# Nanobody replacements against diazepam-binding inhibitor

The target is diazepam-binding inhibitor from Dothideomycetes.

Target sequence: MPSPAFETAWKESQQLDKKPTNDEMLDLYAYGKIAKQEEVKKPGLMDVYGKAKYNHWQKIVENGIHADEAEKKYIDLVSDLKTKYGFNG

Starting nanobody, numbered sequentially along the chain: QVQLVESGGGLVRTGGSLRLSCAASGSISWGYDTKWYRQAPGLQREWIATISALGTIYYASSVEGRFTGSRENEETVYLYLNNLEPEDTAVYYCEVTHFLSGESYWGQGTQVTVSS

The two are predicted to dock like this:
Amino acid sequence: MPSPAFETAWKESQQLDKKPTNDEMLDLYAYGKIAKQEEVKKPGLMDVYGKAKYNHWQKIVENGIHADEAEKKYIDLVSDLKTKYGFNG
Amino acid sequence: QVQLVESGGGLVRTGGSLRLSCAASGSISWGYDTKWYRQAPGLQREWIATISALGTIYYASSVEGRFTGSRENEETVYLYLNNLEPEDTAVYYCEVTHFLSGESYWGQGTQVTVSS
Repeated sequence: MPSPAFETAWKESQQLDKKPTNDEMLDLYAYGKIAKQEEVKKPGLMDVYGKAKYNHWQKIVENGIHADEAEKKYIDLVSDLKTKYGFNG
Repeated sequence: QVQLVESGGGLVRTGGSLRLSCAASGSISWGYDTKWYRQAPGLQREWIATISALGTIYYASSVEGRFTGSRENEETVYLYLNNLEPEDTAVYYCEVTHFLSGESYWGQGTQVTVSS
């Protein structure tokens, strides 16, 4: 389902020169999962990191964001991140 | 391809301390979670610590309070082993996993031996 533009953004998001903020990383994670139509499994009770990813993803899903919109959000986010953090691709 | 090398293992007496390192050779970008595991002879591999790409650090109950993780940079993390007991004897492994792609690499392990 993902478009060529999304595939490009997917590759570019992993080639930023500097590390994004935690919220930006969680956005990349969540929009990526939704765009690819993948679900995030509920983590175990002690998995703090898994909880952060799951809760962020779940909030976006509960706001009604589906695959097509998630693709657009991902592409736009990566465009912004390239400006903020540099891109050496 | 990323290669991971654990180091810092050795023989120590009960109550002693060691610092393990997990270092990537070659280029590794941001976004990798690092997990520490150990495997004692005849037992299953046990997860003991995570130093996540988001900066969260957390531990298995068996080592919490005694072991401390830290990240030096994207290529290198440490695990400080304090108040070691004979039951901590094991081969210690690190694994890195990219938070977007799920791409994963393992090290070969470093032996920790705690004598009574």

Every structure here is computed, and every binding outcome is inferred from those models rather than measured.

Candidate 1. S52G/L54M/F99H replaces three binder residues: Ser52 lies against target Tyr49, Leu54 against target Asn22, Met25, Leu26 and Tyr49, and Phe99 against target Met25 and Tyr29. The combination makes predicted binding much weaker. No reliable pose emerges, so contacts cannot explain the loss. The starting design remains the template, the running best on which the next candidate is built.

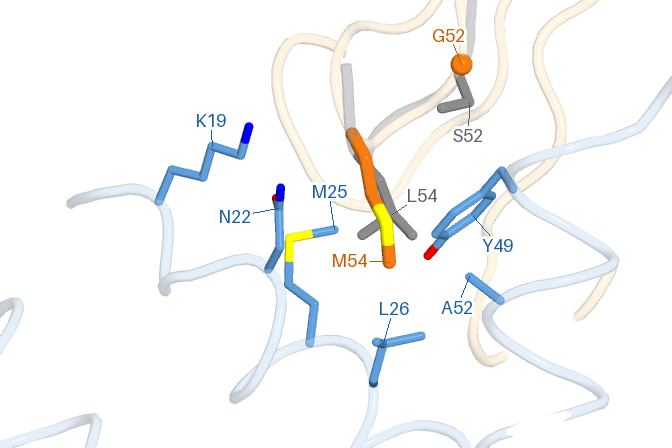
L54M and S52G near target Asn22, Met25, Leu26 and Tyr49, with old side chains gray, new ones orange and target residues blue. The close-ups each come from a single predicted structure, whose polar contacts are dashed; the discussion ignores those that don't recur across predictions.

Candidate 2. I28A shortens a CDR1 residue with no lasting target contact. The mutant is classified as affinity-enhancing in the prediction and becomes the template. Ala28 grazes target Gln14, and the binder's Phe99 backbone gains a hydrogen bond to target Lys53. The smaller side chain may let the loops settle more comfortably.

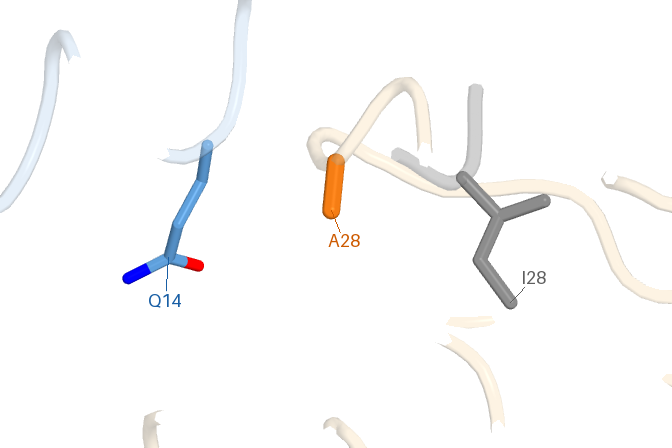
I28A beside target Gln14, with the old binder laid onto the new pose.

Candidate 3. L54V alters the CDR2 leucine that touches target Asn22, Met25 and Tyr49 and hydrogen-bonds to Asn22 through its backbone. The change hurts predicted binding and is dropped. Valine keeps those neighbours but loses the bond, and binder Tyr58 leaves target Tyr49. A shorter, beta-branched side chain probably shifts the loop.

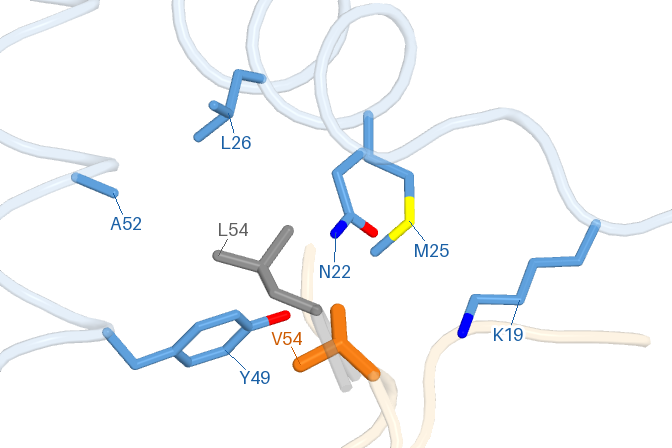
L54V among target Asn22, Met25 and Tyr49.

Candidate 4. S27Y/S29Y/Y58H spans CDR1 and CDR2. Binder Ser27 grazes target Gln14 and Gln15, Ser29 hydrogen-bonds to the target backbone at Gln14 and Leu16, and Tyr58 rests on target Val48 and Tyr49. The replacements make predicted binding little different, and the template stays. None of the new residues holds a steady contact, while binder Trp30 moves its hydrogen bond from target Ser13 to Leu16. The contacts do not explain why so much loss is tolerated.

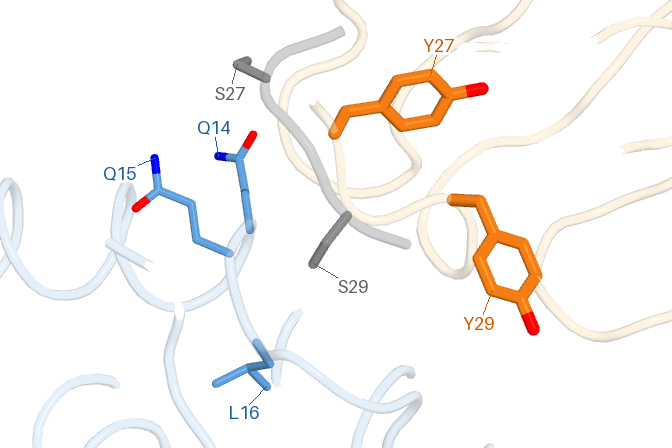
S27Y and S29Y near target Gln14, Gln15 and Leu16.

Candidate 5. A28P/S29F/W30F changes consecutive CDR1 residues. Ala28 and Ser29 meet target Gln14, while Trp30 bonds to the target's Ser13 backbone and covers a patch including Pro20, Met25 and Leu28. The computed classification is affinity-reducing, so the template stands. Pro28 contacts target Gln14, Phe29 target Asp17 and Lys18, and Phe30 target Leu16, Lys19 and Pro20. Losing the serine and indole hydrogen-bond donors may matter, though no replacement is isolated.

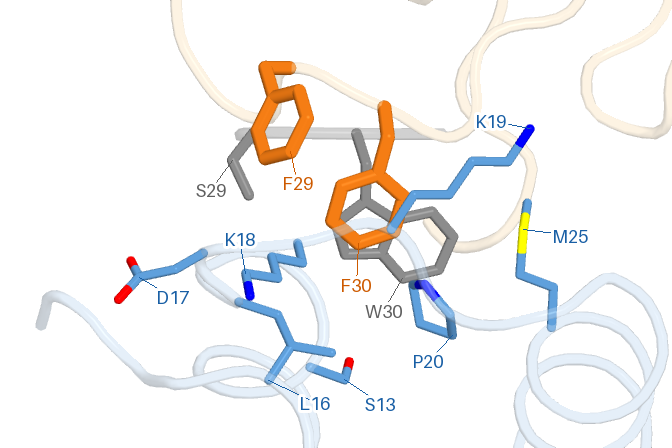
W30F and S29F near target Ser13, Leu16, Asp17, Lys18, Lys19 and Pro20.

Candidate 6. F99V removes a CDR3 ring lying against target Met25, Leu26, Tyr29 and Lys53. The change hurts predicted binding badly and is dropped. Valine touches only target Met25 and Tyr49, and binder Asp33 and Leu54 lose their hydrogen bonds. It is probably too short to fill this largely hydrophobic space.

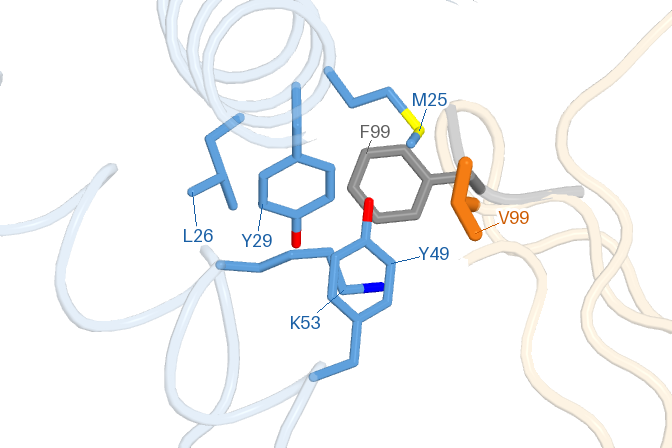
F99V among target Met25, Leu26, Tyr29, Tyr49 and Lys53.

Candidate 7. S101Y enlarges a CDR3 residue that just reaches target Trp10. It makes modelled binding weaker and is not kept. Tyr101 contacts target Trp10 and Gln14 and hydrogen-bonds to target Ser13, but binder Leu100 loses target Trp10, and binder Trp30 and His98 lose target Gln14. The ring seems to compete with its neighbours for the same surface.

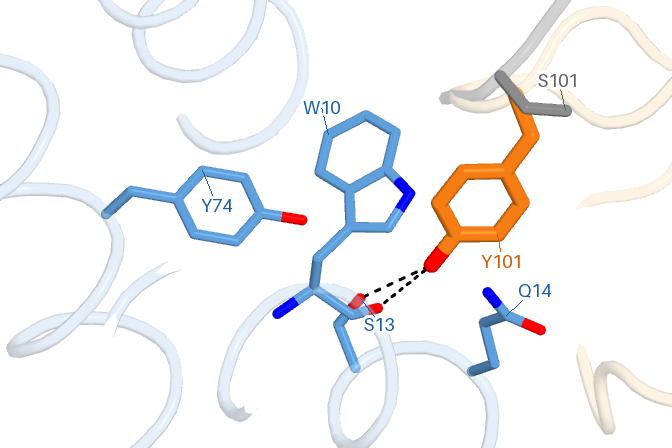
S101Y near target Trp10, Ser13 and Gln14.

Candidate 8. L100F replaces the CDR3 leucine nestled against target Trp10, Leu28 and Tyr29. The prediction classes this mutant as affinity-reducing, and leucine stays. Phe100 trades target Trp10 for Met25, and binder Ser29 loses its hydrogen bonds. The larger ring may disturb the seating of CDR1.

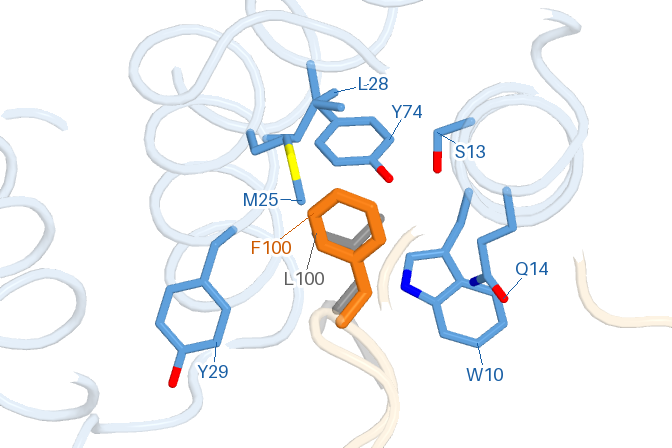
L100F among target Trp10, Met25, Leu28 and Tyr29.

Candidate 9. D33K reverses the charge of a CDR1 residue that touches and hydrogen-bonds to target Tyr49. The change hurts computed binding severely and is discarded. Lysine only brushes that tyrosine, binder Tyr58 loses it, and binder Leu54 loses its bond to target Asn22. A long, positive side chain may sit poorly near target Lys53.

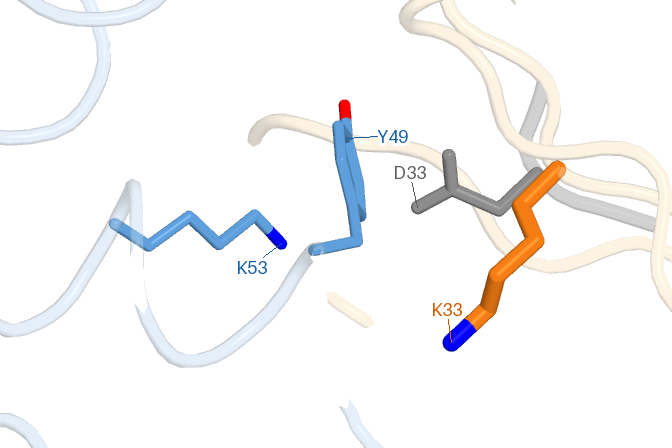
D33K beside target Tyr49 and Lys53.

Candidate 10. D33L gives the same partner of target Tyr49 a nonpolar side chain of similar shape. It makes predicted binding weaker, so aspartate stays. Leucine preserves the packing without the hydrogen bond, suggesting that the polar interaction itself contributes.

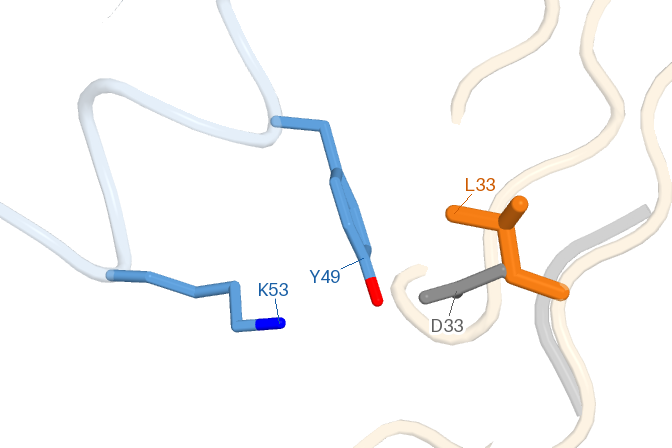
D33L beside target Tyr49 and Lys53.

Candidate 11. D33S/L54F/H98D alters the binder's hydrogen-bond partners of target Tyr49 and Asn22, plus a CDR3 histidine resting on target Gln14. The mutant is predicted to be strongly affinity-reducing and is dropped. Ser33 and Phe54 still contact the target but lack those bonds, Asp98 has no steady partner, and binder Ser29 loses its bonds too. The cost plausibly comes from several sites.

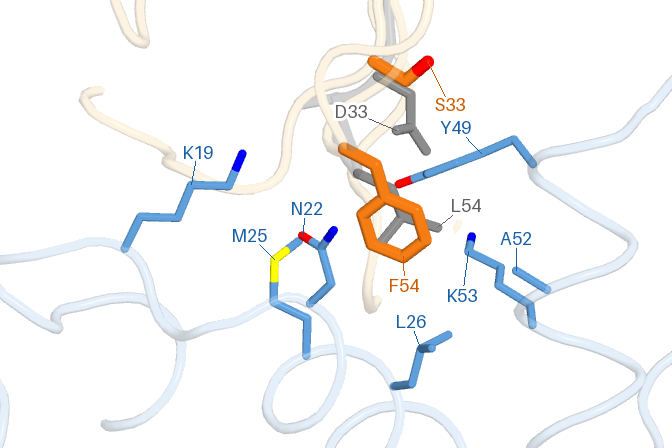
L54F and D33S near target Asn22, Met25, Leu26 and Tyr49.

Candidate 12. A53S adds a hydroxyl to a CDR2 residue whose backbone hydrogen-bonds to target Lys19. The change helps predicted binding and enters the template. Ser53 makes the same bond, so the contacts leave the gain unexplained.

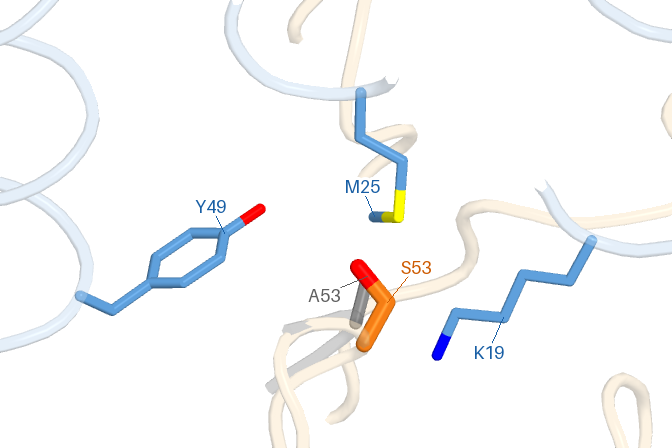
A53S near target Lys19, Met25 and Tyr49.

Candidate 13. H98Y enlarges the CDR3 ring that rests on target Gln14. It makes predicted binding weaker, and the template is unchanged. Tyr98 keeps that contact, and binder Ser27 and Ala28 engage the same glutamine more closely, but binder Trp30 loses it. Binder Ser29 also leaves target Gln15, while binder Tyr58 trades target Val48 for a bond to Asp47. The rearrangement apparently costs more than it returns.

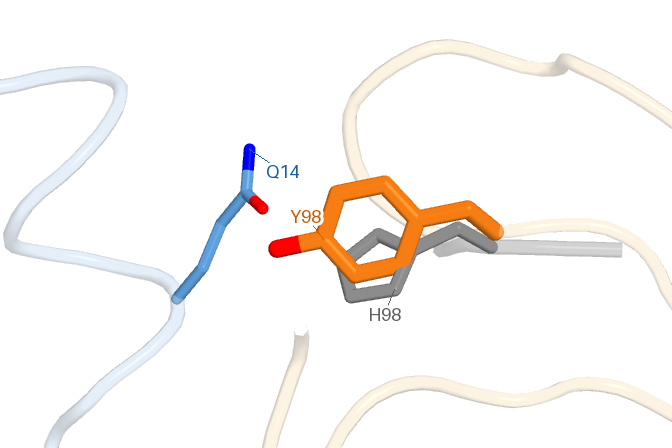
H98Y beside target Gln14.

Candidate 14. F99M puts a flexible chain in place of the ring that now touches target Met25, Leu26, Tyr29, Tyr49 and Lys53. The computed classification is affinity-neutral, and the template stays. Met99 touches only target Met25, but gains elsewhere include a salt bridge from binder Glu74 to target Lys19. These may compensate, and methionine's greater reach may explain why it fares better than valine.

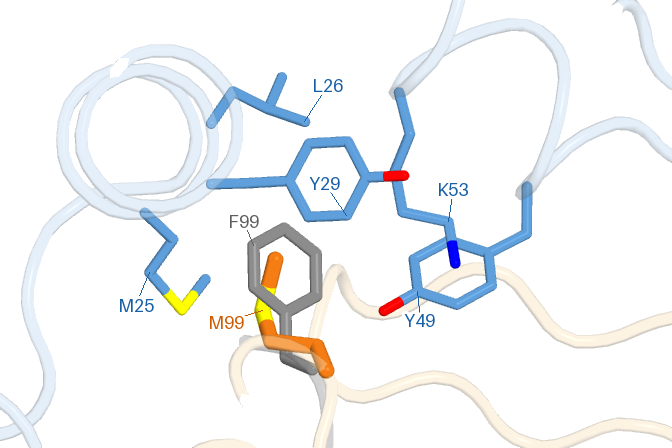
F99M among target Met25, Leu26, Tyr29, Tyr49 and Lys53.

Candidate 15. S27N changes a CDR1 residue that skims target Gln14 and Gln15. The change is neutral for predicted binding and is not carried forward. Asparagine makes the same glancing contacts, as might be expected at the interface rim.

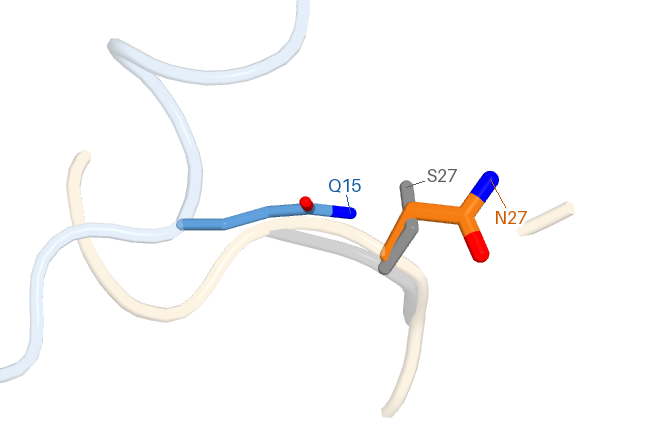
S27N beside target Gln15.

Candidate 16. T56Y/H98Y/F99M combines a replacement at CDR2 Thr56, which has no steady contact, with those at binder His98, on target Gln14, and binder Phe99, on the patch around target Met25. Together they make predicted binding stronger, and all enter the template. Tyr56 lies against target Val48, Tyr49 and Ala52, while Tyr98 keeps target Gln14 and Met99 keeps target Met25. The added hydrophobic coverage is a plausible reason, since neither CDR3 replacement helps alone, but T56Y is not tested separately and the effect could be joint.

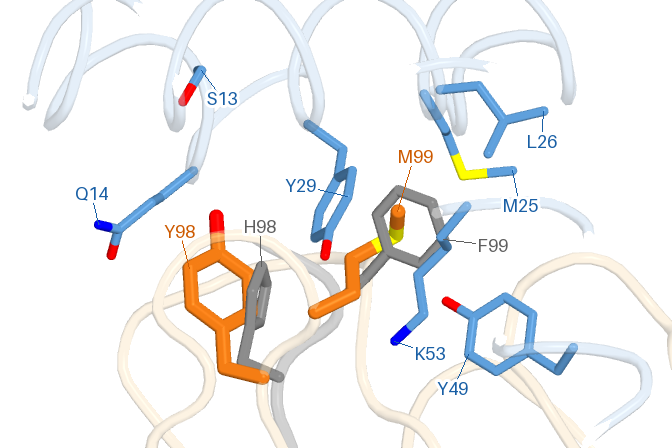
F99M and H98Y near target Gln14, Met25 and Tyr29.

Candidate 17. S27T/A28I/S101H replaces binder Ser27, now hydrogen-bonded to target Gln14, Ala28, which rests on that glutamine, and Ser101, which grazes target Trp10. The mutant is classed as strongly affinity-reducing in the prediction and is discarded. Thr27 loses the bond, Ile28 keeps its contact, and His101 hydrogen-bonds to target Trp10 and Gln14. Binder Tyr58 loses target Val48 and its bond to the target's Tyr49 backbone. Extra bulk around the glutamine may tilt the binder.

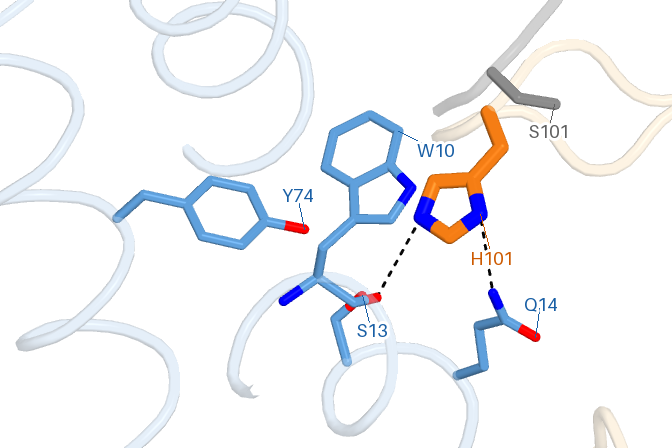
S101H near target Trp10, Ser13 and Gln14.

Candidate 18. D33T/S53F/Y98T changes binder residues that contact target Tyr49, Lys19 and Gln14, respectively. The combination hurts predicted binding greatly and is dropped. The complex cannot be placed reliably, so no contact explains the result, although every other candidate replacing binder Asp33 also loses ground.

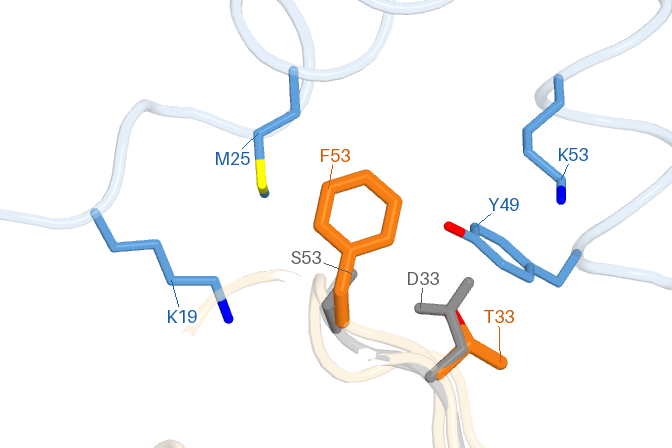
S53F and D33T near target Lys19 and Tyr49, with the variant laid onto the earlier design's pose.

Candidate 19. S52W puts a large ring at a small CDR2 position touching target Tyr49. It makes predicted binding much weaker and is not kept. Trp52 still touches that tyrosine, but binder Tyr56 loses target Tyr49 and Ala52, and binder Tyr58 loses its bond to target Asp47. The indole probably crowds out its neighbours.

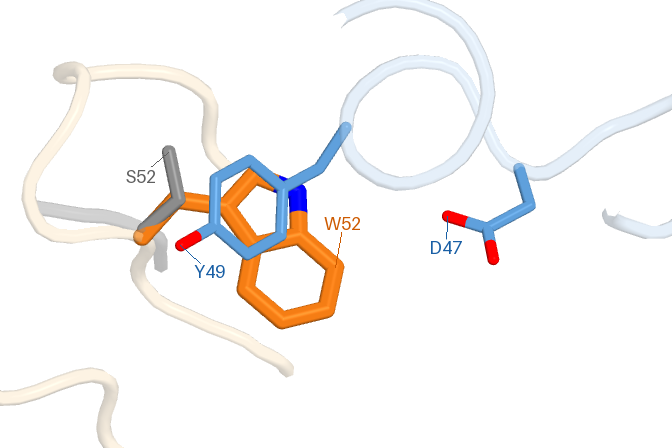
S52W beside target Asp47 and Tyr49.

The best design is candidate 16, carrying I28A/A53S/T56Y/H98Y/F99M. Its interface is modelled with confidence, and its predicted binding is far better than that of the starting nanobody.

Final sequence: QVQLVESGGGLVRTGGSLRLSCAASGSASWGYDTKWYRQAPGLQREWIATISSLGYIYYASSVEGRFTGSRENEETVYLYLNNLEPEDTAVYYCEVTYMLSGESYWGQGTQVTVSS

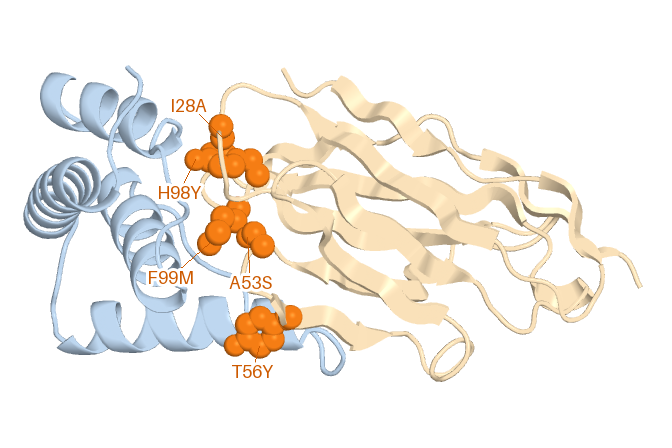
The final complex, with the target pale blue, the binder pale orange and side chains that differ from the start as orange spheres.

The predictions favor a binder that surrounds target Tyr49 with a hydrogen-bonding Asp33, a small residue at 52 and, in the best combination, tyrosines at 56 and 58, though Tyr58 is replaceable in one candidate. Binder Ser53 and Leu54 are preferred where the CDR2 backbone bonds to target Lys19 and Asn22. The hydrophobic target surface of Trp10, Met25, Leu28 and Tyr29 is best served by binder Trp30, Leu100 and a long nonpolar residue at 99, either phenylalanine or methionine. Near target Gln14, the models favor small residues at binder positions 28 and 101, while Tyr98 comes out ahead only in combination.

The predictions disfavor valine at binder positions 54 and 99, lysine or leucine at 33, and larger aromatic side chains at 52, 100 and 101. Added bulk looks most promising where it reaches open target surface while leaving neighbouring contacts and hydrogen bonds in place.